# Shaping a minibinder against an aminotransferase domain

The starting design is a 67-residue minibinder that finds no dependable position on its target, an aminotransferase class I/class II domain-containing protein from Tengunoibacter tsumagoiensis. All structures here are computed, so every binding effect is a prediction rather than a measurement.

Target sequence: MALADFIAEGHFTRHLRRMRLLYIERRNALIDALTQEMGDMLNIPVPEAGMHLMAWLPEGMSAHLASQQAAAYDLHIMPISQSRPSQRDGLLFGFASATPKELRAGVKTLAKALRKKRPEL

Starting binder: SSEGYVLIDLRNPTPKEREEARKEGRKELEKYRKKYPDYNVELRTFLQENPDGSTDMYVIIPVQEPQ

The two are predicted to dock like this:
């Protein structure tokens, strides 16, 4: 009864719309920050939908190592590996739990971490 | 630790090829769940439109350590 009244009066629909707008805002903040700070390094596909963003690393750059470098700055980004050696590794970003301010700050930190020289074995 | 794997990568897939990739992805998901029974294993699909007008499809399996 209360749920049916909530839906019938449009409260549920307005809540879902607000949540979608918040996620779009956060997604766009992440895309904009990644493009601005790391657009020369990352290939960031145009997303259609979803609560995650893929960014492809340059050829030869290991997502595992990049994720470890980010973790050194307390950033936790999931590395995405490909099975074929000629394919680029990627990073999977979640943005649903972070504000635009947090996303922009995290991306600046990530850019700093990934641009520092790393020993190669 | 947590990481993901690209299972399938298709260029300009037809609708039939997209559905076949989803089915193959679900089969692989079950194999990964058996291999990692204590992990959170998911299936994620992305469609990416490229500047040259092509579309890529990725089927990815995130494997996340339990809390």
């Amino acid at each position: 009864m209360a749920l049916a009244d909530f839906i019938a009066e449009g409260h549920f629909t307005r809540h879902l719309r607000r949540m979608r707008l918040l996620y779009i805002e956060r997604r766009n903040a992440l895309i904009d920050a990644l493009t601005q700070e790391m657009g020369d390094m990352l290939n960031i596909p145009v997303p259609e939908a979803g609560m995650h963003l893929m960014a492809w690393l340059p050829e030869g750059m290991s997502a595992h190592l990049a994720s470890q470098q980010a973790a050194a700055y307390d950033l936790h980004i999931m590395p995405i590996s490909q099975s074929r050696p000629s394919q680029r590794d990627g990073l999977l970003f979640g943005f649903a739990s972070a504000t635009p301010k947090e996303l922009r700050a995290g991306v600046k930190t990530l850019a700093k971490a990934l641009r520092k020289k790393r020993p190669e074995l | 630790s947590s990481e993901g794997y690209v299972l399938i990568d298709l260029r300009n897939p037809t609708p039939k090829e997209r559905e076949e990739a989803r089915k193959e992805g679900r089969k692989e998901l079950e194999k990964y769940r058996k291999k990692y029974p204590d992990y959170n294993v998911e299936l994620r699909t992305f469609l990416q439109e490229n500047p040259d007008g092509s579309t890529d499809m990725y089927v990815i399996i995130p494997v996340q350590e339990p809390q």

Each candidate makes swaps in the incumbent, the best binder so far, and is compared with it.

## 1. D9N and R44I

These swaps remove charges from binder strands 1 and 2, where neither residue has a defined contact. Are they likely to reinforce the interaction?

Yes, a large gain is predicted, and this becomes the incumbent. The binder now docks, with I44 against target H52, M78 and L92, while N9 has no consistent partner. This largely nonpolar patch plausibly prefers isoleucine to arginine, though neither swap is tested alone.

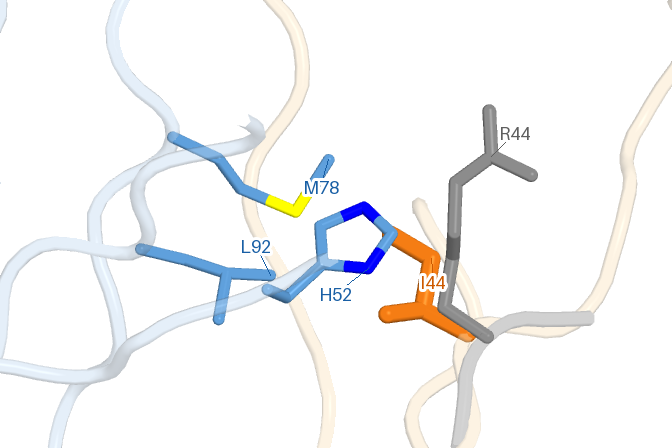
R44I beside target H52, M78 and L92, with the old binder overlaid on the new pose, the old side chain gray, the new orange and the target blue. Here and below, any dashes link polar atoms that lie close in one sampled model; the text goes by what most predictions agree on, which may be fewer bonds.

## 2. I44V and Q48N

Binder I44 covers that patch, while Q48, also on strand 2, touches target P45 and M54 and hydrogen-bonds to M54's backbone. Is predicted binding worse or better with both shortened?

Much worse. The binder shifts, V44 keeping only target H52 and N48 only P45. The shorter side chains probably lack the necessary reach.

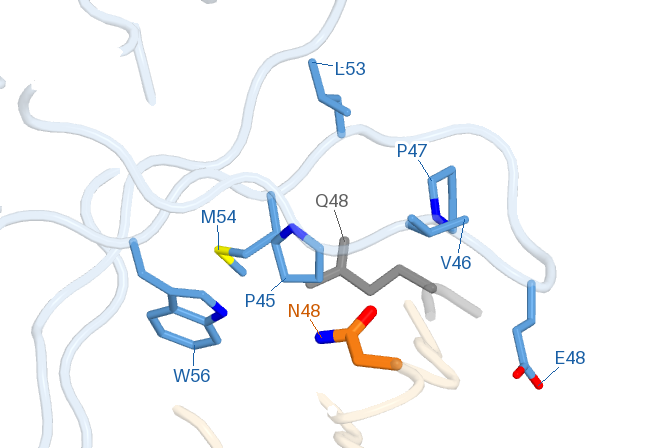
Q48N with target P45, M54 and W56.

## 3. V6T and Q48M

Binder V6, on strand 1, grazes target I80, and Q48 bonds to target M54. Do these swaps raise predicted binding?

They don't; they lower it sharply, and no reliable placement remains. Methionine cannot reproduce glutamine's hydrogen bonding, which may contribute.

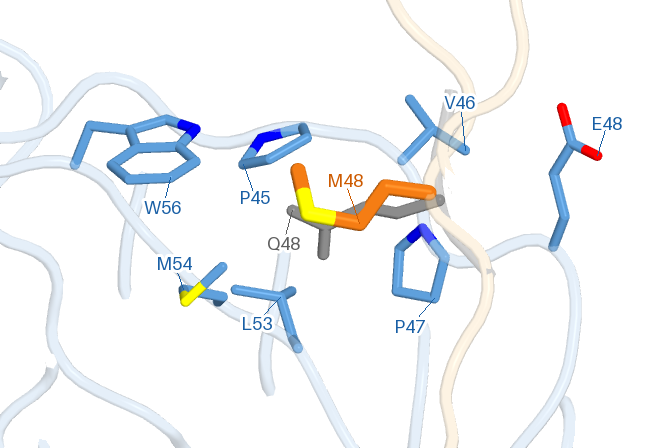
Q48M near target P45, M54 and W56, with the variant overlaid on the earlier pose.

## 4. T45E and Q48A

On binder strand 2, T45 brushes target G50, while Q48 meets target P45 and M54. Is it true that these swaps would impair recognition?

True, the model predicts weaker recognition. E45 finds no lasting partner, and A48 retains only target P45. Losing the amide's bond is a plausible cause.

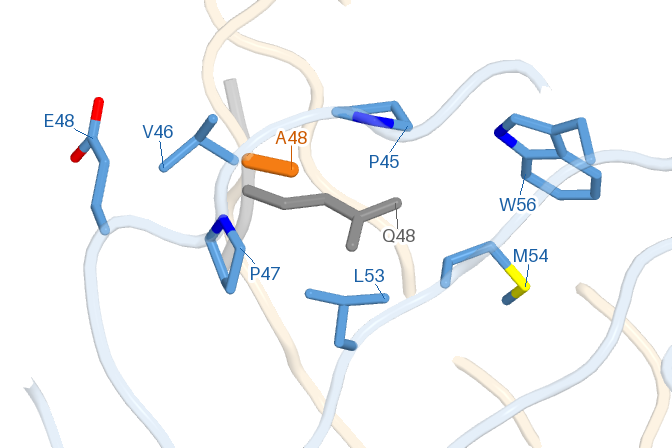
Q48A with target P45, M54 and W56.

## 5. Q48I and Y58W

Binder Q48 bonds to target M54, and Y58, on strand 3, lies against target M54 and W56. Would these swaps help or hurt?

They are predicted to hurt. I48 touches target P45 and P47, and W58 touches W56 and Q82. Both leave M54, and the new contacts apparently fail to compensate.

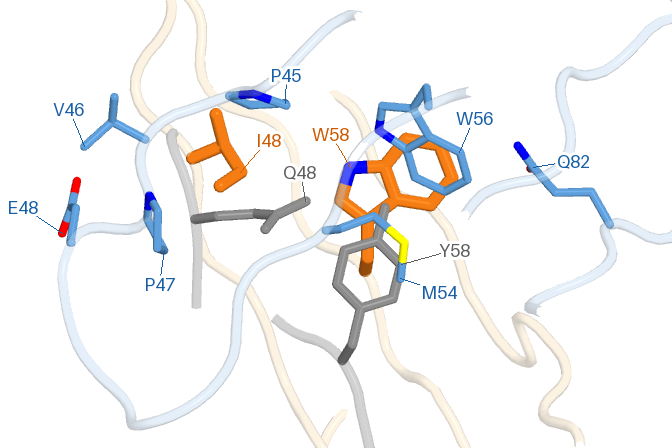
Q48I and Y58W with target P45, P47, M54, W56 and Q82.

## 6. I44V and L47N

Binder I44 meets target H52, M78 and L92, while L47, on strand 2, pairs its backbone with target E48 and A49. How would a version with these swaps compare in affinity?

Its predicted affinity is lower. The binder moves, V44 only skims target H52, and N47 bonds to target E48 without the former backbone pairing. One new polar contact seems a poor exchange.

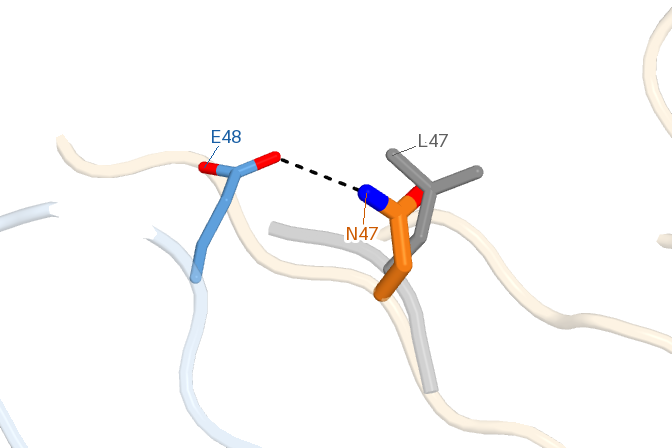
L47N beside target E48, with the old binder overlaid on the new pose.

## 7. Q48M and P62K

Binder Q48 bonds to target M54, and P62, on strand 3, rests on target M78. Are these swaps likely to reinforce the interaction?

No, they likely undermine it. M48 touches target P45 and W56 without hydrogen bonding, and K62 still meets M78. Binder I44 also loses its patch, perhaps disturbed by the lysine.

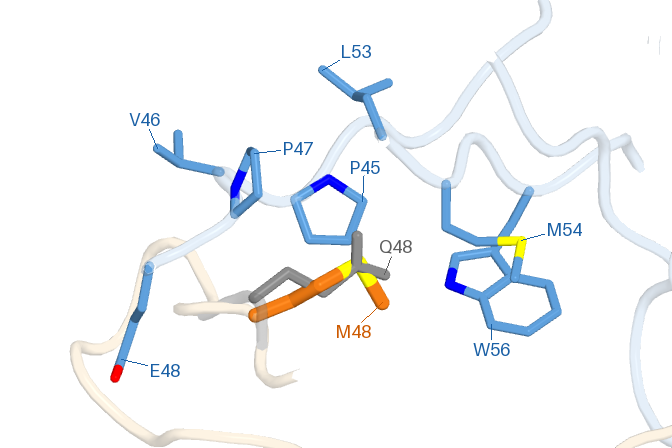
Q48M with target P45, M54 and W56.

## 8. E3F and F46S

Binder E3, on strand 1, touches target P79 and hydrogen-bonds to S81. Binder F46, on strand 2, nestles against target H52, M54 and L92. Is predicted binding worse or better with these swaps?

Far worse. F3 only brushes target M78 and P79, and S46 holds no stable contact. Losing both a polar bond and a large nonpolar surface probably explains it.

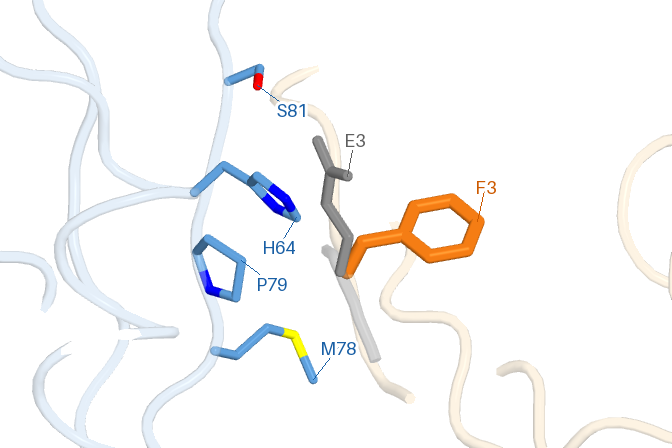
E3F with target H64, M78, P79 and S81.

## 9. G4V and V6M

On binder strand 1, G4 pairs with target P79's backbone and V6 grazes target I80. Does enlarging them raise predicted binding?

It doesn't; binding is about flat, and the incumbent stays. Both new side chains meet target I80, and V4 also meets M78. The lost P79 pairing and losses at binder E3, I44 and I60 may cancel these gains.

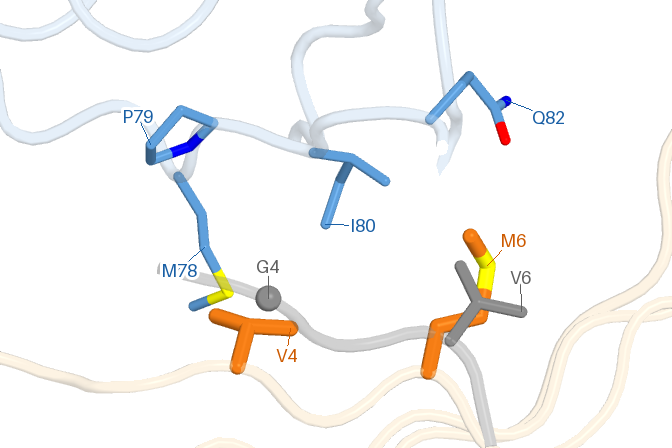
G4V and V6M with target M78, P79, I80 and Q82.

## 10. F46N and E49D

Binder F46 covers target H52, M54 and L92. Further along strand 2, E49 pairs with target V46's backbone, close to the like-charged target E48. Is it true that these swaps would impair recognition?

True, according to the prediction. D49 keeps the same contacts, whereas N46 trades its packing for a bond to target H52's backbone. That points tentatively to position 46.

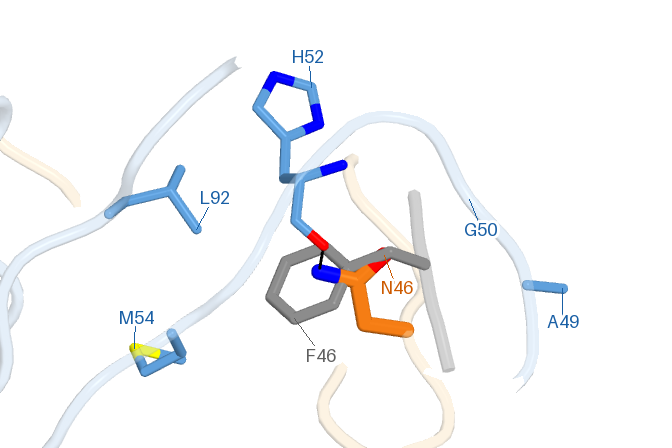
F46N with target H52, M54 and L92.

## 11. I44V and Y58R

Binder I44 rests on target H52, M78 and L92, and Y58 on target M54 and W56. Would these swaps help or hurt?

They are expected to hurt badly, leaving no dependable docking. Trimming one nonpolar contact while putting charge into another may be too costly.

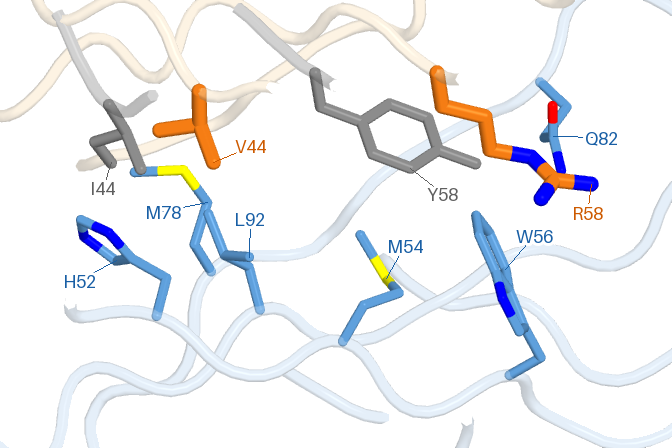
I44V and Y58R with target H52, M54, W56, M78 and L92.

## 12. F46Y and L47Y

Binder F46 meets target H52, M54 and L92, and L47 pairs with target E48 and A49. How would affinity compare with tyrosine at both positions?

Predicted affinity is higher, making this the incumbent. Y46 lies against target P47, L53 and M54 and bonds to M54's backbone, while Y47 pairs with target E48. Binder Q48 switches its bond to target W56, and V6 pairs with target S81. Combining a ring with a hydroxyl at 46 may be the advantage.

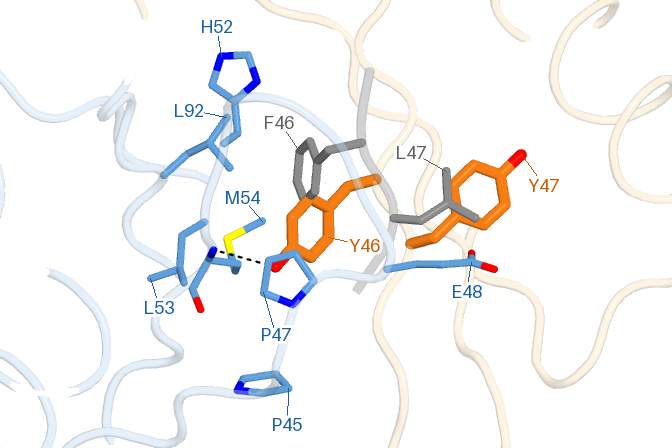
F46Y and L47Y with target P47, E48, L53 and M54.

## 13. S2R and V6L

Binder S2, in the opening loop, skims target M78 and P79. V6 now pairs with target S81 and touches Q82. Are these swaps likely to reinforce the interaction?

No, they likely undermine it severely, and the docking becomes unreliable. The cause is unclear: bulk at 6 is an incomplete explanation, since methionine was tolerated earlier.

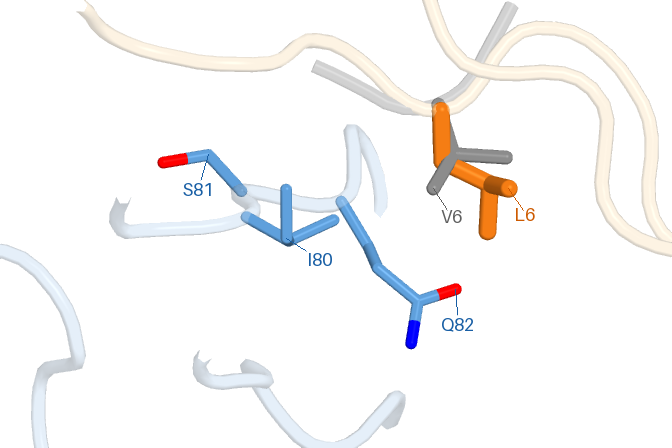
V6L with target I80, S81 and Q82.

## 14. I44Y and Y58F

Binder I44 now touches only target L92, and Y58 only target W56. Is predicted binding worse or better with these swaps?

Neither, so the incumbent stays. Y44 keeps target L92 and adds packing and a hydrogen bond with H52. F58 still meets target W56, suggesting the hydroxyl at 58 is dispensable.

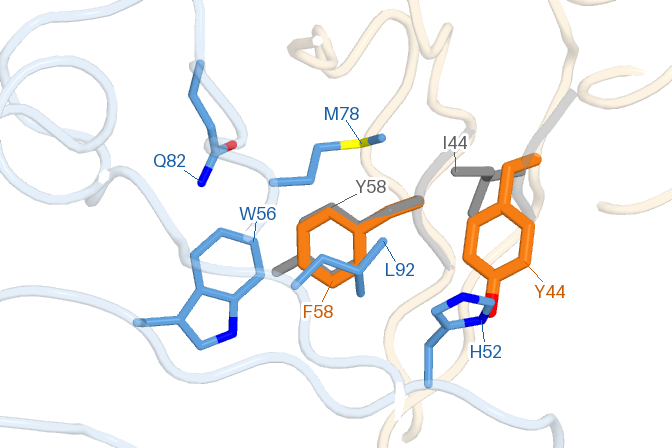
I44Y and Y58F with target H52, W56 and L92.

## 15. Y46M and P62V

Binder Y46 touches target P47, L53 and M54 and bonds to M54's backbone, while P62 grazes target M78. Do these swaps raise predicted binding?

They don't; it stays roughly level, and neither is kept. M46 covers target H52, L53, M54 and L92, and V62 settles against M78. Extra packing may offset the hydrogen bonds lost at binder positions 3, 46 and 48.

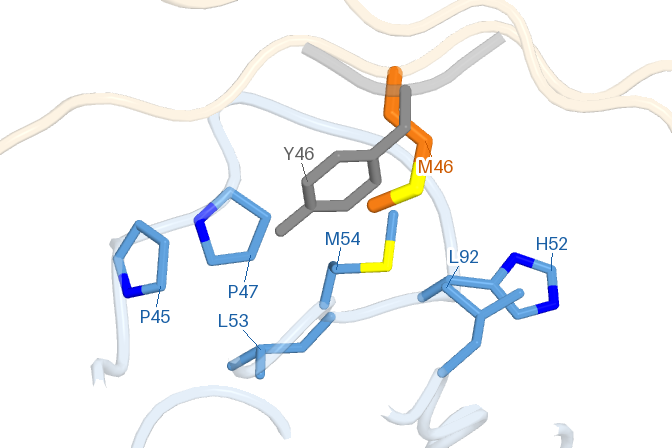
Y46M with target P47, H52, L53, M54 and L92.

## 16. Y47V and P62V

Binder Y47 pairs with and rests against target E48, and P62 grazes target M78. Is it true that these swaps would impair recognition?

Not true; predicted recognition improves greatly, and this becomes the incumbent. V47 preserves the target E48 contacts, V62 presses against target M78, and binder R18, on helix 1, gains a salt bridge to target E48. Valine favors strands, and removing the ring may make room for R18, but neither swap is isolated.

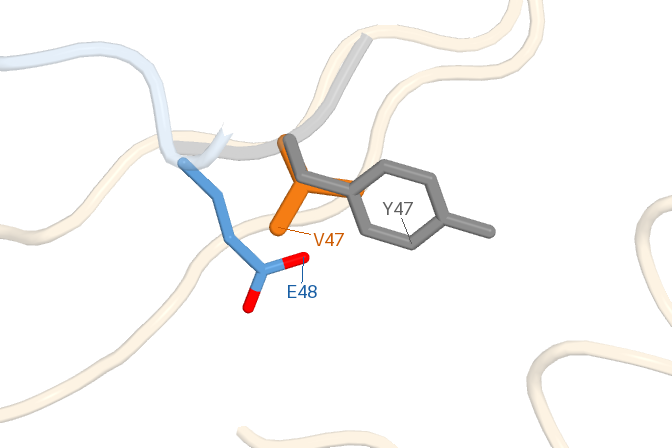
Y47V beside target E48.

## What this target wants

Candidate 16 is the best overall, predicted to bind far better than the start through a confidently modelled interface. It carries D9N, R44I, F46Y, L47V and P62V.

Final binder: SSEGYVLINLRNPTPKEREEARKEGRKELEKYRKKYPDYNVELITYVQENPDGSTDMYVIIVVQEPQ

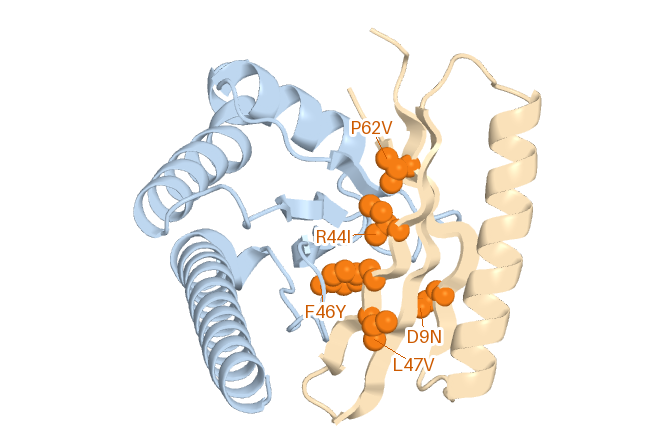
The final complex, with the target pale blue, the binder pale orange and side chains changed from the start as orange spheres.

The predictions favor backbone pairing along two edges: binder G4 and V6 with target P79 and S81, and binder V47 and E49 with target E48 and V46. Between them, position 46 wants a large, mostly nonpolar side chain against target L53 and M54, with tyrosine adding a backbone bond. Position 48 favors glutamine, whose amide reaches target M54 or W56.

Supporting these are an aromatic ring at binder 58 against target W56, and nonpolar I60 and V62 against target I80 and M78. Binder E3 bonds to target H64, and R18 complements target E48. Isoleucine or tyrosine is acceptable at 44, although I44 makes no steady contact in the final model.

The predictions argue against valine at 44, small polar residues at 46, replacing Q48, and positive charge at 58 or 62. Because every swap comes with a partner, these preferences remain inferences.